# A helical minibinder for a TetR family regulator

The target is a putative TetR family transcriptional regulator from Pseudomonadota. Its site combines a loop with neighboring helices that present hydrophobic and polar side chains.

Target sequence: MPPSTPQATQSSASPSAKQRSGRPSRDAAEQLRERILEAATELLFSHGYGATSIEAIARRARVSKRTFYHRFEDKPALMSAVVVRLIDSLRPPASVPLLDGQSLEEILVHLASLILHAALKPRVLQLHRLIVAEAQRFPDLAAAVAKAGGRQEAVTLISELLLQQKRHGTLVVRDAIFAAQQFLQMVVSLPQMRALGLGHPMTETELDDWAHGTVALFLGGLQNLANRSTMPG

Starting binder sequence: MSRADLERLKARVRRARDEVERVLADDGDDDEKEELLFRLDRLLFVLSVVLFFGYDPEQFDEIEDLKDEVERNAERLRDSADD

Backbone model:
């Protein structure tokens, strides 16, 4: 199955005030878009997707419905933009280790820690609560969140690392997309569930131990799958 | 990402570029080319991680340009190794 549309370039292609600075009408349009997005975020996360109308959002943002539709095609498009804005806000200033000499295991532990830091932000947890509560009832919500693509961008990043390692013979992997999907889920699932109320949230020490143990298990699993795929055909 | 981290990353890209030019000019052996390719792929991963997690609008285009440069140099090196 091919991956969903990767979203890695969406953040890079997003208009920024710096890239479009200089014209008042562009600045005014960007400010208006941000008002709509802030109003939408407040209403969607406080009242839910189904209970939040475009009319309520437009009223909260102090815009007409006509002005709203000039910026956003419909409610699902607005929801996608809300999710994209959330993902962009999760990008911490990070000290990125130079990876000379580090093993694949060390690289994956660092990546797992970055993923966990993002995935456990309070606003991401709120999004997960919204999805769990409403996505089955509202397929357009589910589609909008999938289109926003934060998960697919992470899967693409992880799969590219695995393919780089395969190319150099330091890893045997048959299906890098499947492996990347498993890695992401293995890293995120229990820590998020505990943060959402299934037990107590993990401490920083527990998260570090979790990341190391998860990576060790993941790499062991890849070796086992590789052994099966080398069987004579 | 911090200014110091960005300058460190840029210095790694410059050193890699210089090494690629030297290896291609000297027609380095396959082991030397493979070691350099491994280093370039790790640098590409670092750049990809920075674009994903450390994105800053002012830095994005610059970091993407660095990644494109490293990709091009890795391809040049792979093409030379296919002899």
């Amino acid at each position: 199955m091919p991956p969903s549309t990767p979203q890695a370039t969406q953040s890079s292609a997003s208009p920024s005030a710096k890239q479009r600075s200089g014209r008042p009408s562009r600045d005014a349009a960007e400010q208006l878009r941000e008002r709509i997005l802030e109003a939408a975020t407040e209403l969607l996360f406080s009242h839910g997707y189904g209970a939040t109308s475009i009319e309520a959002i437009a009223r909260r943002a102090r815009v007409s419905k006509r002005t709203f539709y000039h910026r956003f095609e419909d409610k699902p498009a607005l929801m996608s933009a809300v999710v994209v804005r959330l993902i962009d806000s999760l990008r911490p200033p990070a000290s990125v280790p130079l990876l000379d000499g580090q093993s694949l295991e060390e690289i994956l532990v660092h990546l797992a820690s970055l993923i966990l830091h993002a995935a456990l932000k309070p606003r991401v947890l709120q999004l997960h609560r919204l999805i769990v509560a409403e996505a089955q009832r509202f397929p357009d919500l589910a589609a909008a969140v999938a289109k926003a693509g934060g998960r697919q961008e992470a899967v693409t990043l992880i799969s590219e690392l695995l393919l780089q390692q395969k190319r150099h013979g330091t890893l045997v992997v048959r299906d890098a997309i499947f492996a990347a999907q498993q890695f992401l889920q293995m890293v995120v699932s229990l820590p998020q569930m505990r943060a959402l109320g299934l037990g107590h949230p993990m401490t920083e020490t527990e998260l570090d131990d979790w990341a190391h143990g998860t990576v060790a298990l993941f790499l062991g699993g890849l070796q086992n799958l590789a052994n099966r795929s080398t069987m004579p055909g | 990402m911090s200014r110091a981290d960005l300058e460190r990353l840029k210095a790694r890209v410059r050193r890699a570029r210089d090494e690629v030019e030297r290896v291609l000019a000297d027609d380095g052996d396959d082991d030397e080319k493979e070691e350099l390719l491994f280093r370039l792929d790790r640098l590409l991963f670092v750049l990809s991680v920075v674009l994903f997690f450390g994105y800053d609008p002012e830095q994005f285009d610059e970091i993407e340009d660095l990644k494109d440069e490293v990709e091009r140099n890795a391809e040049r090196l792979r093409d030379s190794a296919d002899d």

The binder has 83 residues in three helices and meets the target mainly through helix 2. All structures and binding effects described here are computed, not measured. Each mutant is made from, and compared with, the best design so far, called the working design. Substitutions always refer to the binder.

## Helix 2 and the hydrophobic surface

The first mutant is F45->S/V46->E. F45 lies against target L99, I107, L157 and L161, while V46 touches L99. Predicted affinity is much lower, and no reliable complex emerges. A small, polar serine probably cannot cover the leucine-rich surface as phenylalanine does, although the pair does not isolate that effect.

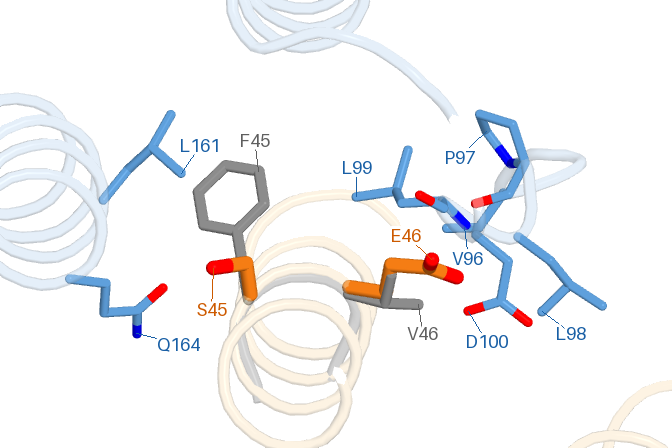
F45->S/V46->E overlaid on the earlier pose near target L98, L99 and L161, with old side chains gray, new ones orange and target residues blue. In every panel, a dashed line is a polar contact in that particular model; the text follows the consensus of the predictions, so the two can differ.

In F38->A/F60->V, F38 rests on target H168, whereas F60 in helix 3 has no stable target contact. The pair is expected to reduce affinity, and the binding mode becomes uncertain. Losing the ring beside H168 could be responsible, as could altered packing within the binder.

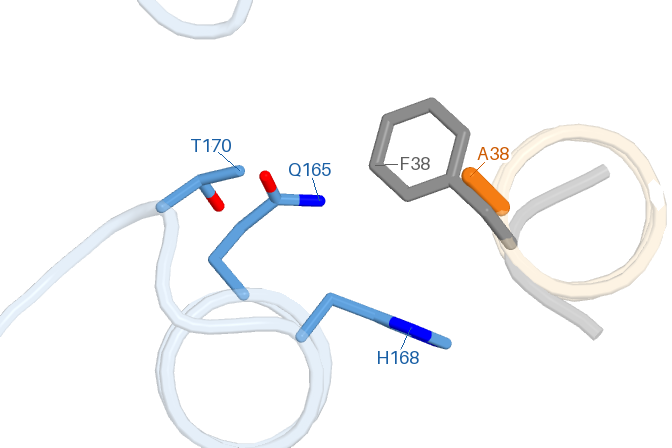
F38->A beside target Q165, H168 and T170.

V46->E/F52->L changes the valine next to target L99 and the phenylalanine covering target E153, A154 and L157. It is predicted to be deleterious, with no dependable pose. Leucine remains hydrophobic but may fit this patch less well than a broad, flat ring.

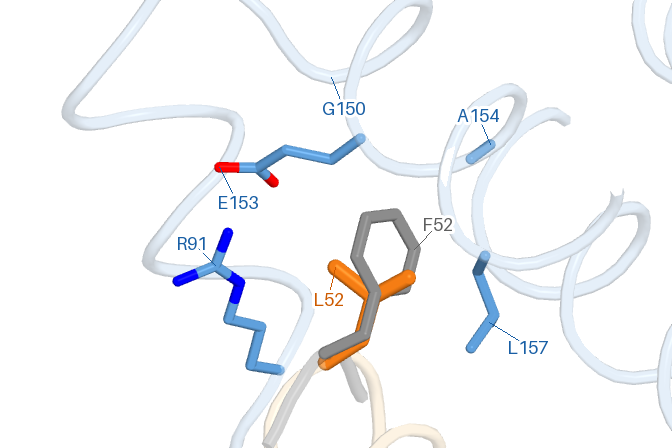
F52->L near target E153, A154 and L157.

L24->P/F38->Y alters a helix 1 residue without lasting target contacts, along with the ring against target H168. The combination is predicted to be neutral. Y38 still meets H168, and in a shifted pose binder R42 hydrogen-bonds to the target L99 backbone. Either aromatic ring seems to serve at position 38. The working design remains the starting sequence.

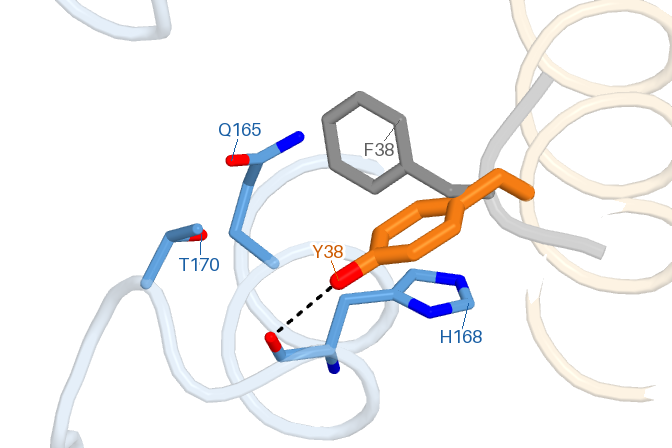
F38->Y next to target Q165, H168 and T170.

In R8->K/V49->L, the original R8 in helix 1 touches target L98, and V49 touches target L157. Predicted affinity is lower. L49 keeps its contact, but K8 has none, and the binder shifts. Binder K10 and R14 gain salt bridges to target E160, while binder R42 loses its hydrogen bond to the target Q102 backbone. The shorter lysine or bulkier leucine may disturb the fit more than the salt bridges can repay.

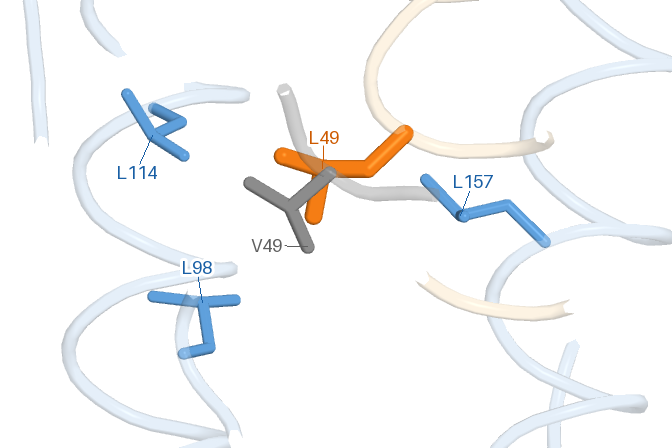
V49->L among target L98, L114 and L157.

F45->A/V46->E revisits the phenylalanine in the target's hydrophobic cluster and the valine beside target L99. This mutant is expected to reduce affinity sharply, and it cannot be placed reliably. Alanine is nonpolar and favors helices, so the result suggests that position 45 also needs bulk.

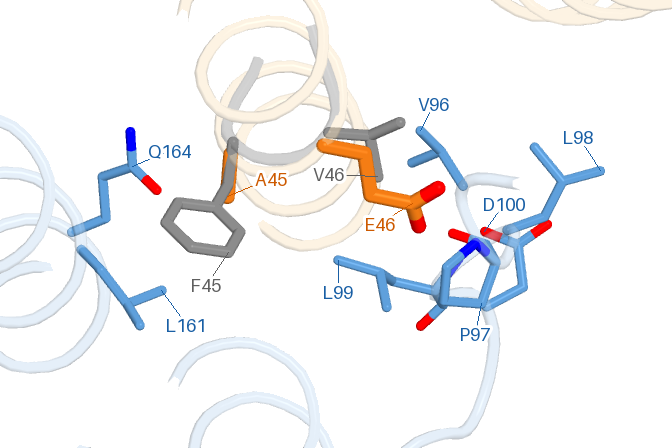
F45->A/V46->E overlaid on the earlier pose near target L98, L99 and L161.

## The flanks of helix 2

L44->Q/V46->E replaces L44, which has no consistent target partner, and V46, which contacts target L99. Predicted affinity is higher, and this becomes the working design. Q44 hydrogen-bonds to target E160. E46 lies along target L98 and L99 and accepts a hydrogen bond from the L99 backbone, while the binder's D41 backbone gains one with target Q164.

Glutamate probably suits the loop because its carbon chain can touch leucine while its carboxylate reaches an exposed backbone NH. The two substitutions share the credit. Since E46 can be accommodated, the earlier losses more likely arose at positions 45 and 52.

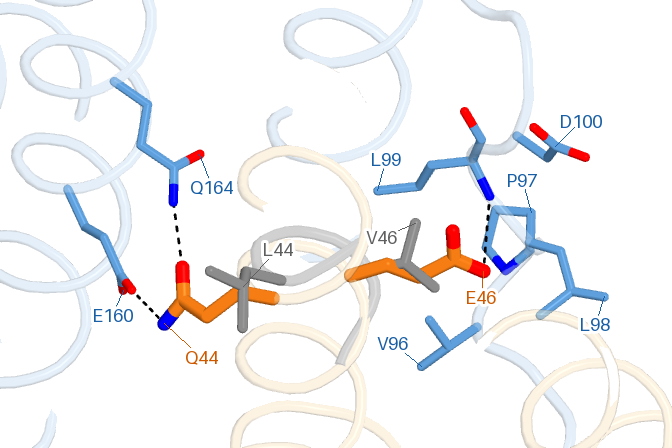
L44->Q/V46->E with target L98, L99, D100, E160 and Q164.

## Helix 1 and the periphery

R3->D/E21->D changes two helix 1 residues, neither in regular contact with the target. It is predicted to be strongly deleterious and gives no trustworthy pose. The contacts offer no explanation, though aspartate's low helix propensity could matter.

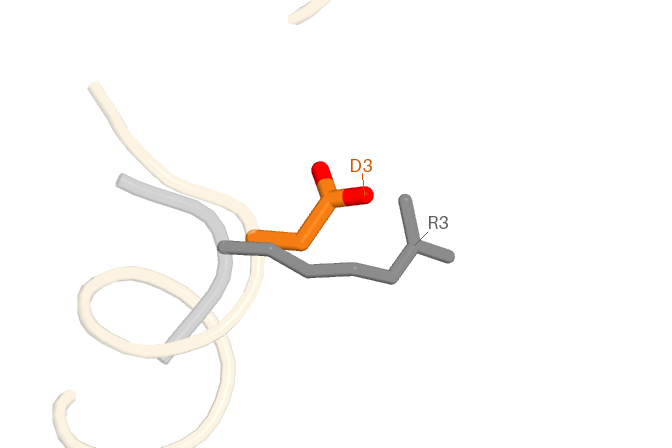
R3->D, with no target residue close enough to draw.

E7->R/Q59->R places arginines in helix 1 and in the loop after helix 2, where neither original residue holds a target contact. The pair is expected to enhance affinity greatly and is carried into the working design, alongside Q44 and E46.

Neither arginine steadily engages the target. Binder Y55 gains contact with target V96, while binder D41 and E46 stop packing against target H168 and L98, respectively. These small rearrangements do not account for so large a gain. The more positive net charge might act indirectly, through the fold or long-range electrostatics.

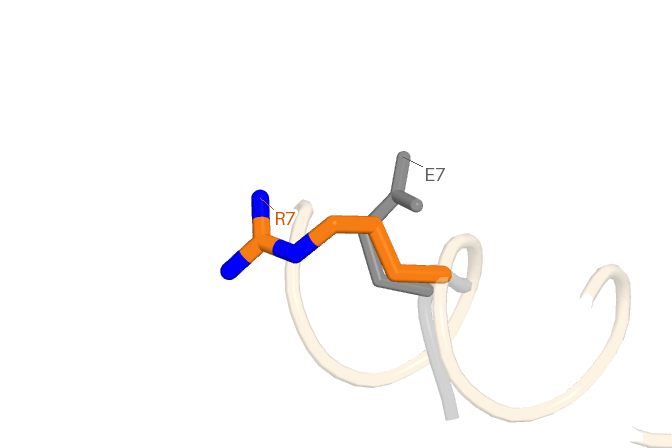
E7->R, with no target residue near enough to show.

## The central face and its supporting helices

R17->V/F45->S combines a helix 1 position lacking stable target contacts with F45, which now touches target L99, I107, L111, L157, E160 and L161. Predicted affinity is far lower, and the pose is unresolved. This again fits a need for a large hydrophobic residue at 45, but V17 may contribute too.

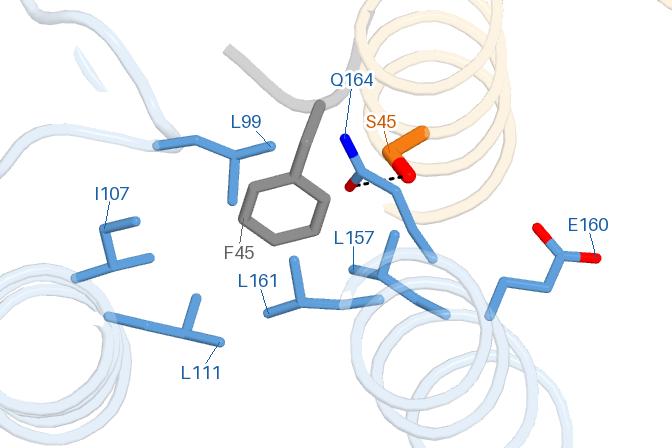
F45->S amid target L99, I107, L111, L157 and L161.

In E21->D/E32->M, neither the helix 1 nor the helix 2 glutamate normally touches the target. The mutant is predicted to be highly deleterious, without a credible binding mode. No direct contact explains this. Both mutants carrying D21 fare poorly, hinting at an effect on the binder's fold.

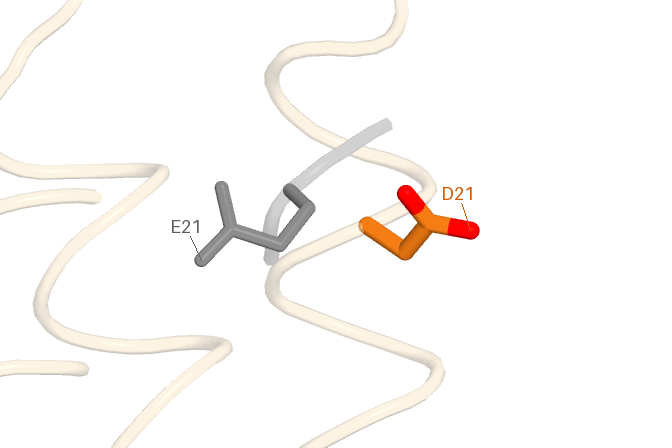
E21->D overlaid on the earlier pose, with no target residue within drawing range.

F52->L/N73->D changes the ring over target E153, A154 and L157, plus a helix 3 residue with no persistent target contact. A large reduction in affinity is expected, and placement is uncertain. L52 is again a suspect, although D73 could also unsettle its helix.

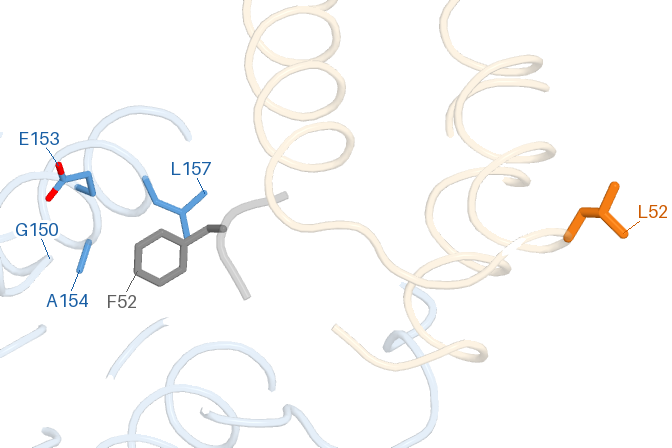
F52->L overlaid on the earlier pose by target G150, E153, A154 and L157.

V49->A/F52->L shrinks both V49, now only grazing target L99, L114 and L157, and the same phenylalanine. Predicted affinity is much lower. In a shifted pose, A49 touches L157, and L52 meets target E153, T156 and L157 but leaves A154. Binder R12 loses a salt bridge to target D100, and binder R42 trades the target Q102 backbone for that of G101. Smaller side chains may let the helix settle into a poorer position.

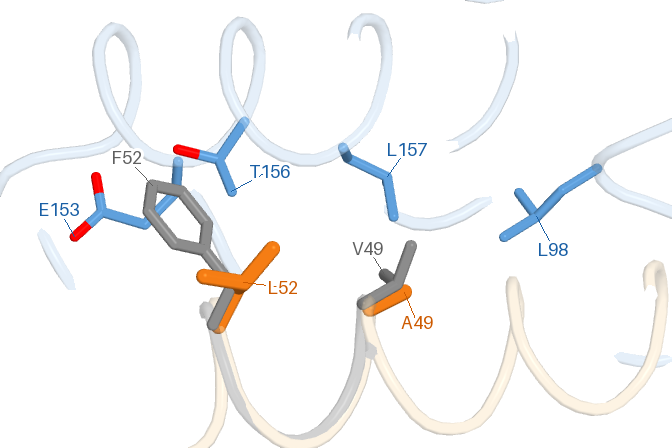
V49->A/F52->L near target L98, E153, T156 and L157, with the old binder overlaid on the new pose.

R17->V/V49->A pairs the non-contacting arginine with the valine that lightly brushes the target's leucines. It is predicted to be severely deleterious and yields no convincing complex. Both substitutions have appeared in other unfavorable pairs, so neither can be singled out. Mutants with either leucine or alanine at 49 lose ground, suggesting that valine is about the size that fits.

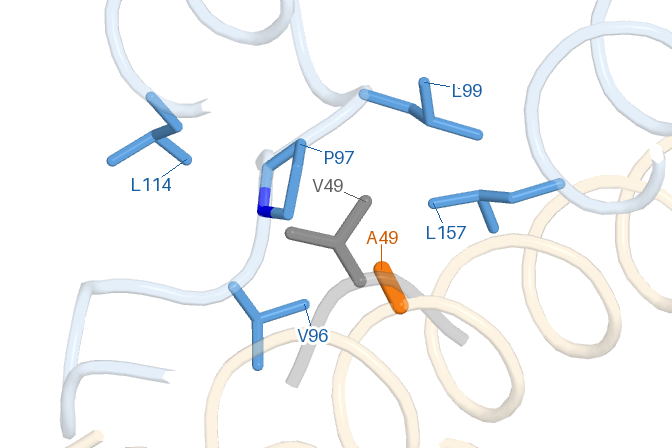
V49->A near target L99, L114 and L157.

F52->L/E62->Q alters the ring on target E153, A154 and L157, and a helix 3 glutamate without a steady partner on the target. Predicted affinity is again far lower. L52 keeps only L157 of those contacts, adding a backbone hydrogen bond to target R91, and Q62 makes none. Binder V49 settles against L157, but binder Y55 loses target P92 and V96. Poor results across varied partner substitutions suggest that leucine cannot replace the ring at 52.

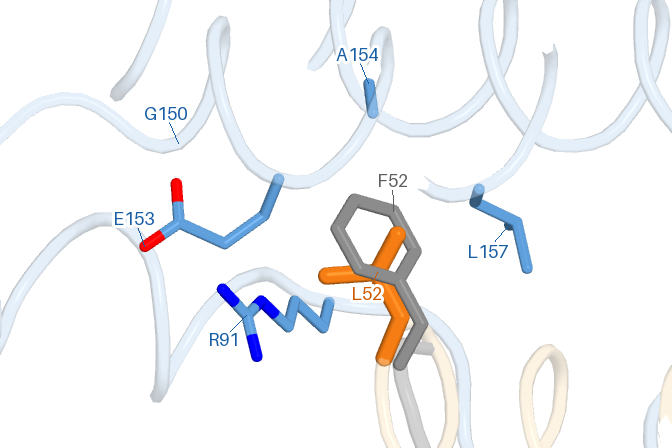
F52->L with target R91, E153, A154 and L157.

## What this target wants from a binder

The best design is E7->R/L44->Q/V46->E/Q59->R, with a confidently modelled interface and much higher predicted affinity than the start.

Final binder sequence: MSRADLRRLKARVRRARDEVERVLADDGDDDEKEELLFRLDRLQFELSVVLFFGYDPERFDEIEDLKDEVERNAERLRDSADD

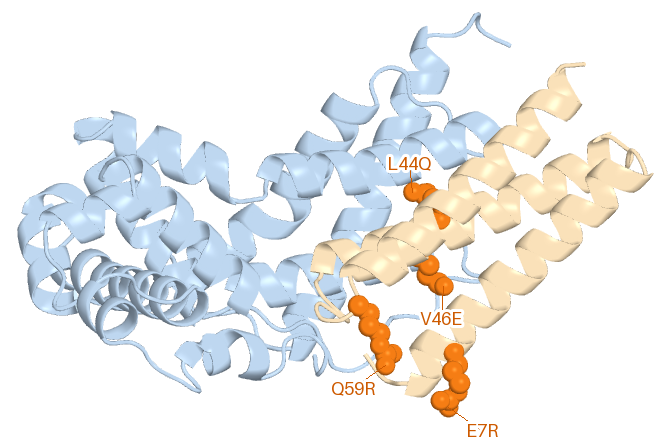
The final complex, with the target pale blue, the binder pale orange and side chains that differ from the start as orange spheres.

The predictions favor an aromatic center on helix 2: binder F45 in the target's leucine-rich cluster and F52 over target E153, A154 and L157, with valine at 49 between them. Binder F53 covers target L114 and I115, and Y55 lies on the target loop from P92 to P97, though neither was varied.

At the edges, they favor phenylalanine or tyrosine at binder position 38 against target H168, and polar side chains with partners in reach: Q44 for target E160 and Q164, and E46 for the backbone of target L99 and D100. Binder D41 and R12 form salt bridges to target R167 and D100, respectively. Arginines at binder positions 7 and 59 are favored together, for reasons that remain unclear.

The predictions argue against shrinking the aromatic residues, resizing V49, or introducing D21 or V17 into helix 1. Because every substitution was tested in a pair, these individual preferences remain inferences.